# A minibinder interface on a Campylobacter fetus sugar O-acyltransferase

The target is a sugar O-acyltransferase from Campylobacter fetus, and the sequence used may be one domain of it. The binding site lies near the N-terminus of that sequence. It is mostly helical and rich in aromatic and aliphatic side chains.

Target sequence: MEKFISYLLIKFSNHICIRYRRWIAMHYPNKDVRLHFWKISRVQIGDNSEAAMGMHVIDDSDNEKCQLIIGKNVSIAAGATFVCCSEPSFSVNLKEISYVKENLIKKSTITIGDDTWIGANTTILPGVKIGKFCIIGAGSIVTKDVDDFSIAVGVPAKVIRKLKLTSSNKMYNYE

The binder is a 65-residue minibinder that meets this site mainly through its second and third helices.

Starting design: GPSAEEINDTLAVIDRLLPDQAEELRGYFFWYLENTAGSPAAQQEILAEWKGYAREERARQRARQ

Predicted structure:
């Protein structure tokens, strides 16, 4: 039954509305189905990248400035949350306060560079750019950009180490 | 789109061939019909896919006996 339902989800995916596409992308057991549904729900994901079950994207489907862009060879662990769009929709009086409106409502693209590893239950805030070859520790909240070849951990996340490629790794990878 | 009779005939095939899966398959079947309401051709394909699955799965069950 699971193989049949998975087959039908792919075959009829064009008929599924974006809310159901997102629900399937987040929850479906089969990883290839999840990846397919992320790609057809306005999330960009490069080749050989995987989103584990429970990846959550908070965005504005009508606003291209509010997107998630994931590079190639990216590993996203379970429960990671990408907050591309942050606003208090039902706090109607709060959102009219000048400081809140001008400084705290954010709608901005998140980018994840190639070969990066996003740890379980992380949160990435609007507009954050995480570079290539990064490791983001599980449970971190990333509030600022993370440069290439960095290990960042904590709440808020801080870079604790820079990665270095050895000559052995470079020679092996060139073959 | 498919008539009520065509839908009921498809469900009857599933109930007869796969009684142990019928309730779960019915839930998915109606979900797919709802999501393809704008395409009668896609809805007809769904009826054929459910009947085809039921016949193939029943044949596999019999081959395992």
């Amino acid at each position: 039954m699971e193989k049949f339902i998975s087959y039908l989800l792919i075959k009829f995916s064009n008929h599924i509305c974006i809310r159901y596409r997102r629900w399937i992308a987040m929850h479906y057991p089969n990883k290839d189905v999840r990846l397919h549904f992320w790609k057809i729900s306005r999330v960009q994901i490069g080749d050989n990248s995987e989103a584990a079950m429970g990846m959550h994207v908070i965005d504005d489907s009508d606003n291209e400035k509010c997107q998630l862009i994931i590079g190639k060879n990216v590993s996203i662990a379970a429960g990671a949350t990408f907050v591309c769009c942050s606003e208090p929709s039902f706090s109607v009086n709060l959102k009219e306060i000048s400081y809140v409106k001008e400084n705290l409502i954010k709608k901005s693209t998140i980018t994840i560079g190639d070969d990066t590893w996003i740890g379980a239950n992380t949160t990435i805030l609007p507009g954050v750019k995480i570079g290539k070859f990064c490791i983001i520790g599980a449970g971190s909240i990333v509030t600022k950009d993370v440069d290439d070849f960095s290990i960042a951990v904590g709440v808020p996340a801080k870079v604790i180490r820079k990665l270095k490629l050895t000559s052995s790794n470079k020679m092996y990878n060139y073959e | 789109g498919p008539s009520a009779e065509e839908i009921n005939d498809t469900l009857a095939v599933i109930d007869r061939l796969l009684p142990d899966q019928a309730e779960e398959l019915r839930g998915y079947f109606f979900w797919y019909l709802e999501n393809t309401a704008g395409s009668p051709a896609a809805q007809q394909e769904i009826l054929a896919e459910w009947k085809g699955y039921a016949r193939e799965e029943r044949a596999r069950q019999r081959a395992r006996q």

All structures and binding outcomes here are computational estimates, and none has been measured. Each variant is made from and compared with the working design, meaning the best one so far.

## The edges of the site and the K11 contact

The first variant is Q to D at position 21, in binder helix 2, where the glutamine rests against target M1. Applied to this binder, the mutation is predicted to be neutral for binding. The aspartate still touches M1, which suggests that this contact tolerates a shorter, negatively charged side chain. The working design keeps Q21.

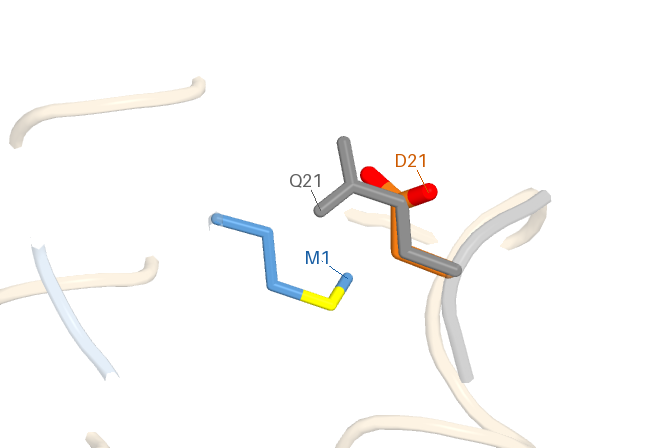
Q to D at binder position 21 beside target M1, with the old side chain in gray, the new one in orange and the target in blue. Dashes in these pictures mark polar contacts in a single prediction; the text follows the consensus of the predictions, so the two can differ.

Further along helix 2, T to H at position 36 replaces a threonine that lies against target H15. Checked in silico, it looks like a downgrade. The variant has no reliable bound pose, so its contacts are unknown. One possibility is that an imidazole ring needs more room than the compact threonine occupies.

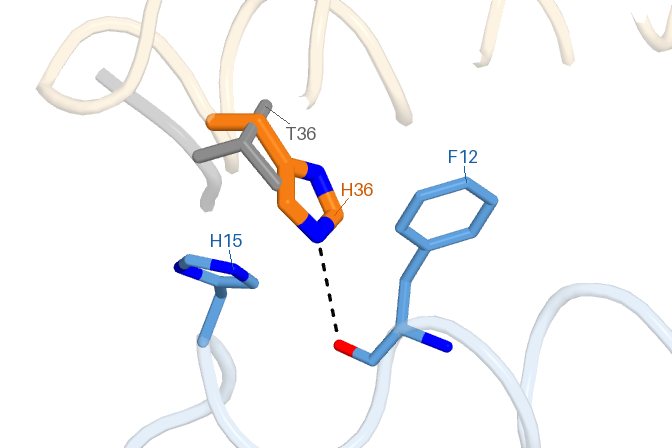
T to H at binder position 36, with target F12 and H15.

In helix 3, E to D at position 49 shortens a glutamate that touches target F4, Y7 and L8, hydrogen bonds to Y7 and forms a salt bridge with K11. Predicted affinity decreases relative to the working design, and the complex cannot be modelled with confidence. Aspartate keeps the charge but has one methylene fewer, so it may fall short of the polar partners while offering less surface to the nonpolar ones.

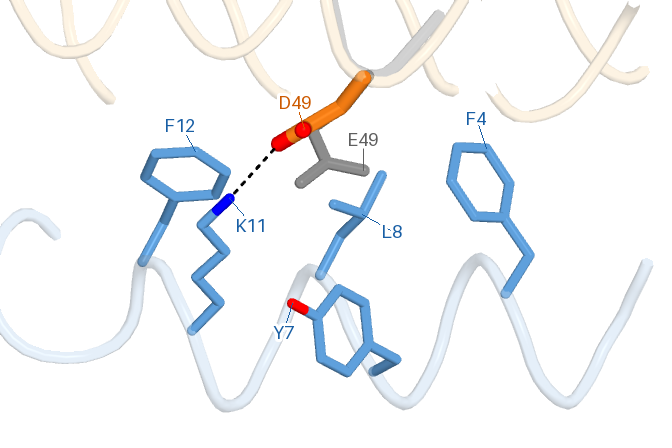
E to D at binder position 49, with target F4, Y7, L8, K11 and F12.

Consider E to V at position 24 together with E to I at position 45. Binder E24 contacts target M1, while binder E45 forms a salt bridge with target K11 and leans on F12. Computed affinity is lowered, and the binder's placement is uncertain. Isoleucine cannot pair with a lysine, and both new residues are beta-branched and less suited to a helix, but neither mutation can be singled out as the cause.

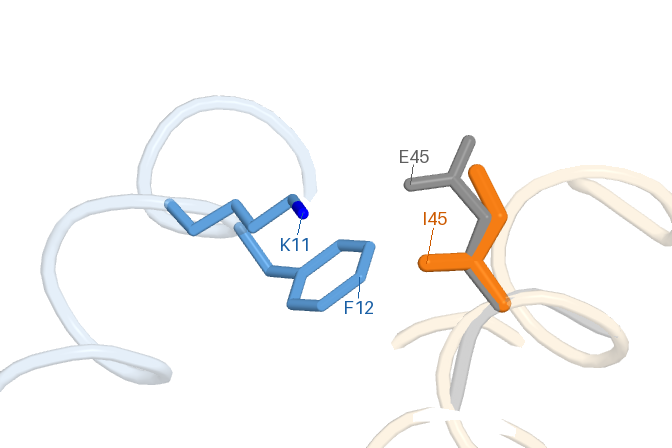
E to I at binder position 45, with target K11 and F12.

## The patch around Y20 and the surface by F12 and H15

W to M at position 31 exchanges a helix 2 tryptophan that spans target L9, I16, Y20 and I24. The mutation is predicted to be detrimental to binding. No trustworthy pose is available, but a thin, flexible methionine probably cannot cover this broad hydrophobic patch as an indole ring does.

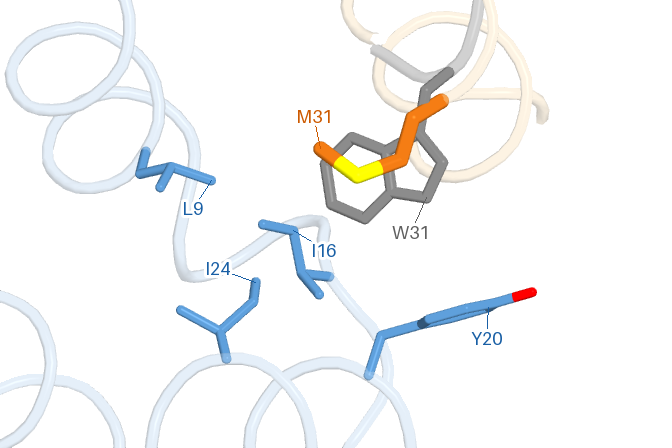
W to M at binder position 31, with target L9, I16, Y20 and I24.

T to Q at position 36 returns to the threonine beside target H15. In silico, this looks like a step down, and the new contacts cannot be assigned. Histidine and glutamine are both polar and both longer than threonine, so limited space is a plausible common explanation.

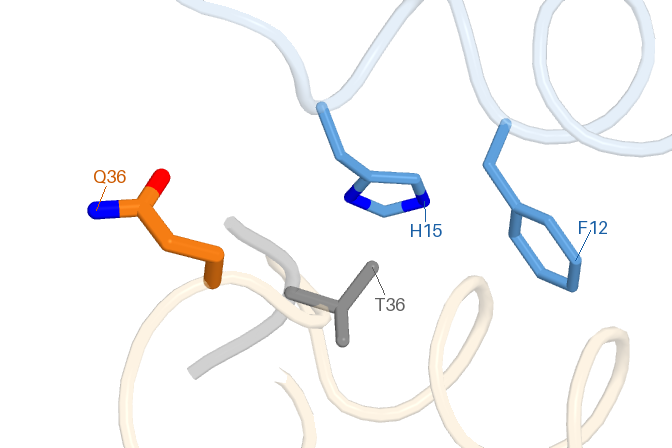
T to Q at binder position 36, laid onto the earlier design's pose, with target F12 and H15.

The next variant pairs S to N at position 39 with E to R at position 45. Binder S39, in the loop between helices 2 and 3, only grazes target H15, and binder E45 engages target K11 and F12. Modelled affinity falls below that of the working design, with no dependable structure to inspect. Arginine would put a positive charge near K11 in place of a negative one, a likely penalty, although the loop mutation may contribute too.

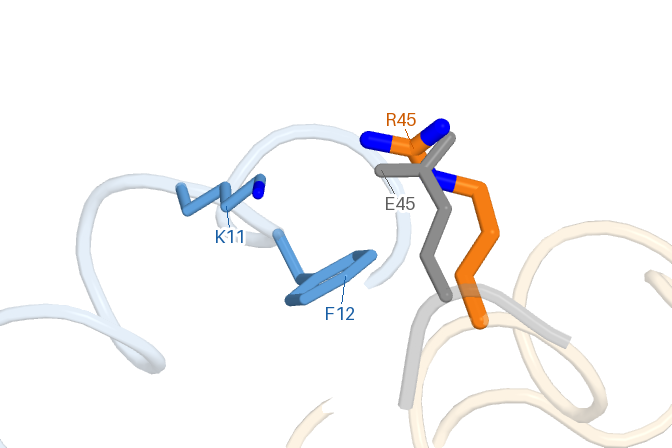
E to R at binder position 45, with target K11 and F12.

Take A to R at position 42, where a helix 3 alanine tucks its methyl group against target F12 and H15. Relative to the working design, expected affinity is lowered. The bound arrangement is unresolved, but an alanine contact implies a close approach, which may leave little room for a long, charged side chain.

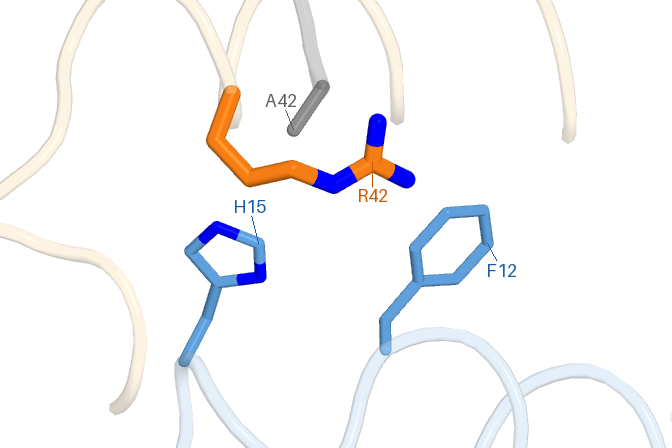
A to R at binder position 42, with target F12 and H15.

## The helical face from F4 to F12

I to V at position 46 is combined with E to D at position 49. The isoleucine sits on target F12, and the glutamate reaches target F4, Y7, L8 and K11. Together the mutations are predicted to harm binding, and they yield no convincing pose. D49 is unfavorable alone and could account for the result, so little can be inferred about V46.

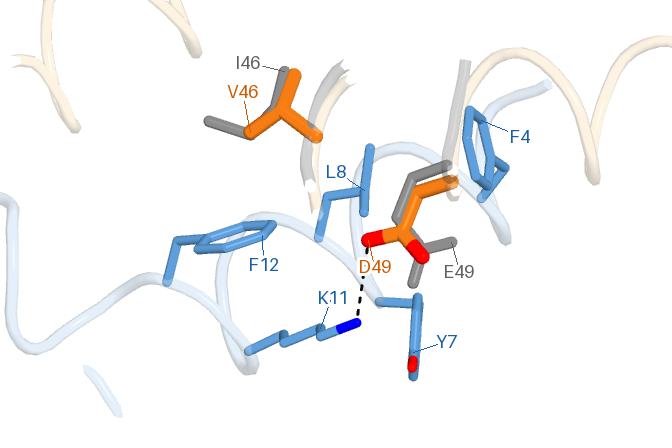
E to D at binder position 49 and I to V at position 46, with target F4, Y7, L8, K11 and F12.

Take W to F at position 50, where a helix 3 tryptophan presses against target F4 and L8. Checked computationally, it looks like an upgrade. Phenylalanine touches the same residues, so the contacts alone do not explain the gain. The smaller ring may simply fit more comfortably against the target helix. F50 enters the working design.

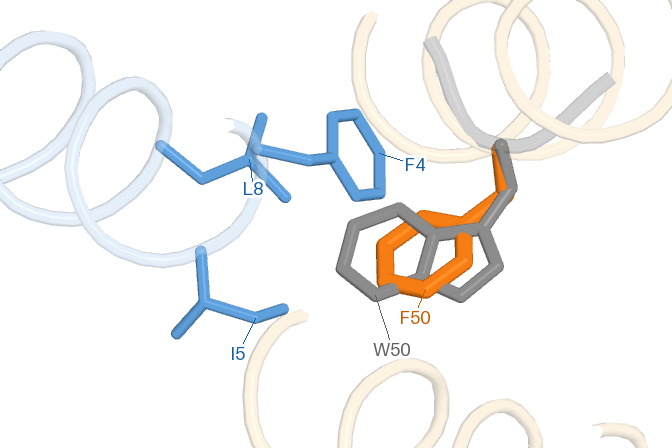
W to F at binder position 50, with target F4, I5 and L8.

F to L at position 50 then swaps that ring, seated on target F4 and L8, for an aliphatic side chain. Predicted affinity drops, and the model gives no firm placement for the binder. With phenylalanine ahead of both tryptophan and leucine, the position seems to prefer a flat aromatic group of moderate size. F50 stays.

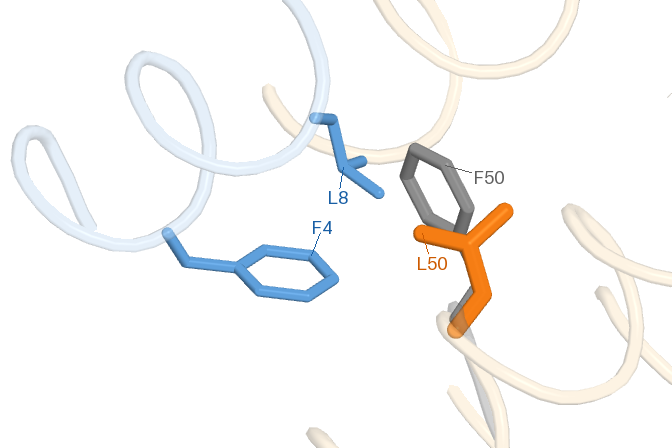
F to L at binder position 50, with target F4 and L8.

Consider E to H at position 24 with A to K at position 42. The glutamate touches target M1, and the alanine touches target F12 and H15. Computed affinity is sharply lowered, and no reliable contacts can be read. Lysine may crowd position 42 as proposed for arginine, though the size of the loss cannot be assigned to it while position 24 also changes.

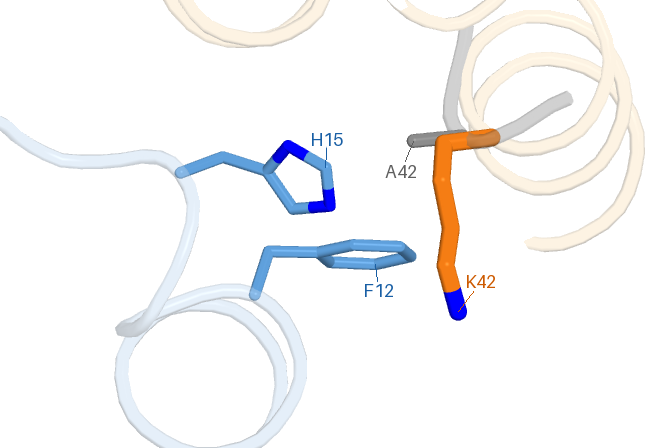
A to K at binder position 42, with target F12 and H15.

Another variant carries Y to L at position 32 and Y to L at position 53. Binder Y32, in helix 2, hydrogen bonds to the backbone of target I5 and L9 and lies against L8 and L9. Binder Y53, in helix 3, meets target F4. The pair is predicted to be neutral for binding and is not carried forward.

Binder L32 touches only target L8, whereas L53 reaches target F4, Y7 and L8. Elsewhere, binder L25 gains target F4, binder E24 and Y28 lose target M1, and binder W31 loses target L9. Gains and losses may cancel, or both mutations may matter little.

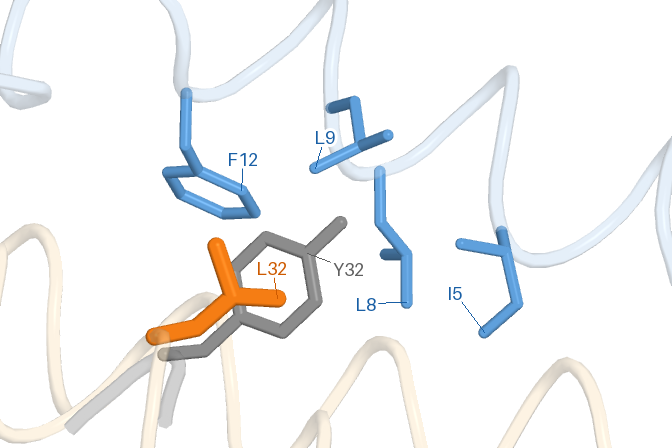
Y to L at binder position 32, with target I5, L8, L9 and F12.

Y to M at position 32 changes only the tyrosine that bonds to the target backbone and contacts L8 and L9. In silico, it looks like a large upgrade. Methionine gives up the hydrogen bonds and settles against target L8 and F12, while binder L25 picks up target F4. Its flexible, unbranched chain probably follows this nonpolar surface better, reaching F12 where neither tyrosine nor leucine does. M32 joins F50 in the working design.

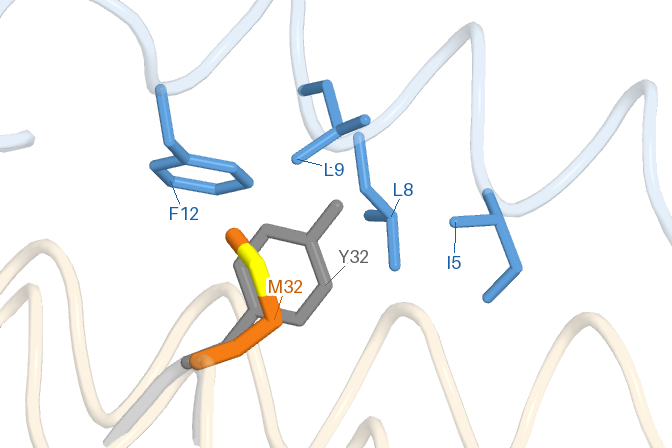
Y to M at binder position 32, with target I5, L8, L9 and F12.

## Across the site from M1 to I24

N to W at position 35 comes with A to L at position 42. The asparagine, in helix 2, contacts target I16, and the alanine contacts target F12 and H15. Modelled affinity decreases relative to the working design.

Binder W35 spreads over target L9, I16, Y20 and I24, and L42 keeps the alanine's partners. Binder W31 trades target L9 for W23, E34 gains a hydrogen bond to target Y20, and F50 gains target I5, while binder Q21 and Y28 lose target M1. The wider coverage does not explain the loss. A second tryptophan may compete with W31 for the same patch, or leucine may be too bulky at position 42, in line with the other replacements there.

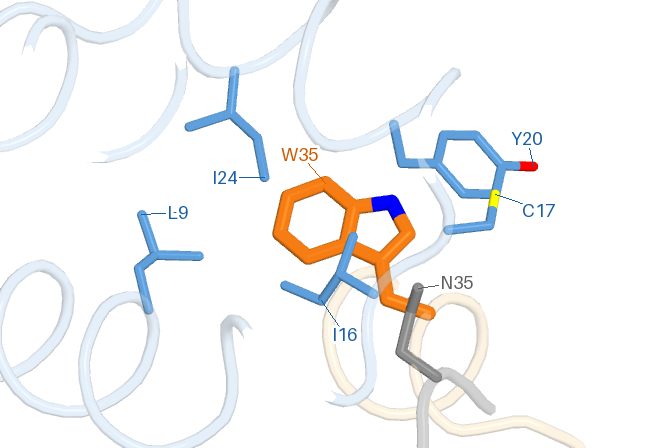
N to W at binder position 35, with target L9, I16, C17, Y20 and I24.

Next is E to G at position 45 with Y to V at position 53. The glutamate pairs with target K11 and touches F12. In the current working design, the tyrosine rests on target F4 and hydrogen bonds to the backbone of M1. Relative to that design, predicted affinity is lowered.

Binder G45 hardly reaches target F12 and V53 retains only target F4, so both polar interactions are gone. Binder Q21 loses target M1 and L25 loses target F4. Binder W31 moves from target I16 to target W23 and Y28, and M32 gains target L9. The missing polar contacts could be responsible, as could glycine's tendency to destabilize a helix.

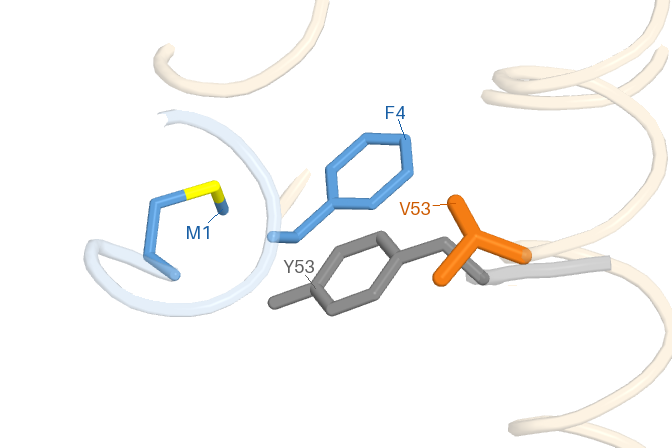
Y to V at binder position 53, with target M1 and F4.

I to V at position 46, now on its own, trims the isoleucine lying on target F12. Applied to this binder, it is predicted to make little difference to binding. Valine still meets F12, though binder M32 loses target L8. Either branched hydrophobic residue appears adequate, which supports D49 as the likely problem in the earlier pairing. The working design keeps I46.

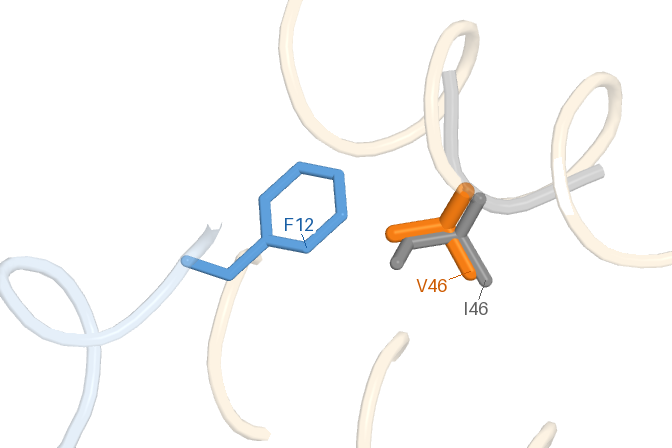
I to V at binder position 46, with target F12.

Consider Q to E at position 21 with N to L at position 35, where the old residues touch target M1 and I16 respectively. Checked in silico, the pair looks like an upgrade, and both mutations are carried forward.

Binder E21 stays on target M1, while L35 covers target I16, Y20 and I24. Binder W31 leaves target I16 and Y20 for target W23, I24 and Y28, and binder T36 loses target H15. Leucine plausibly suits this hydrophobic patch better than a polar amide, without the bulk of tryptophan. Neither mutation is tested alone, however, so the gain belongs to the pair.

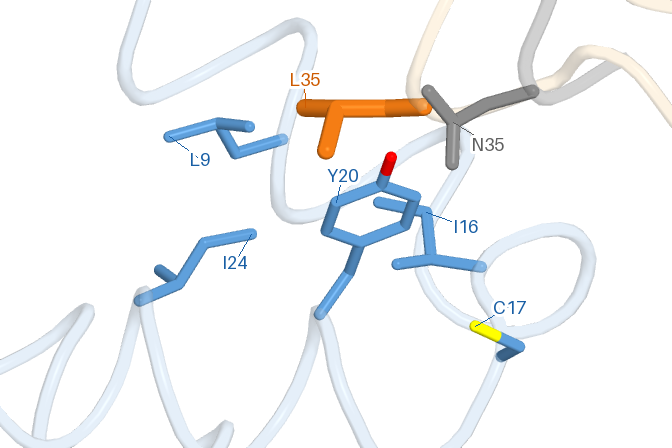
N to L at binder position 35, with target L9, I16, C17, Y20 and I24.

## The whole interface

The best design overall carries Q to E at position 21, Y to M at position 32, N to L at position 35 and W to F at position 50. It is predicted to bind far better than the starting design, and its interface is modelled with confidence.

Final design: GPSAEEINDTLAVIDRLLPDEAEELRGYFFWMLELTAGSPAAQQEILAEFKGYAREERARQRARQ

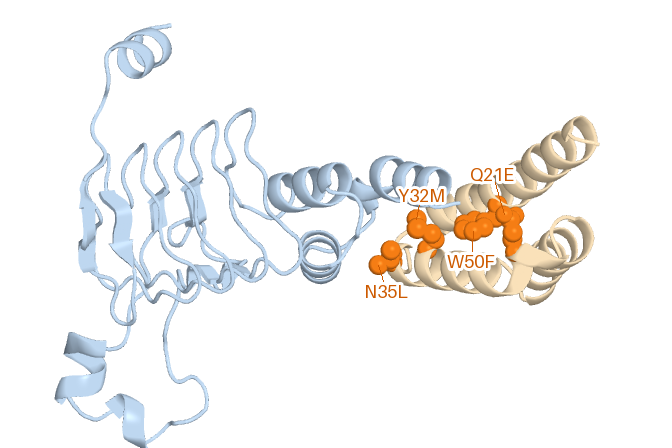
The final complex, with the target in pale blue, the binder in pale orange and the side chains that differ from the start as orange spheres.

The predictions favor hydrophobic side chains of well-matched size along the target's F4, L8 and F12 face. The clearest preferences are flexible methionine at binder position 32 and phenylalanine at 50, with isoleucine or valine acceptable at 46. Over the target patch formed by I16, Y20, W23 and I24, they favor a broad tryptophan at binder position 31 and, in combination with E21, leucine at 35. Binder E21, E24, L25, Y28 and Y53 cover the end of the site around target M1, F4 and I5.

Among the polar contacts, the predictions favor glutamate at binder position 49, long enough to reach target Y7 and K11. In the final model, binder E34 and S39 also hydrogen bond to target Y20 and H15 respectively. Keeping binder E45 looks prudent, although it is only ever replaced alongside another mutation, and in the final model it touches target F12 without bridging to K11.

The predictions argue against enlarging binder A42 or T36 near target H15, shortening E49, and replacing the rings at positions 31 and 50 with smaller nonaromatic side chains.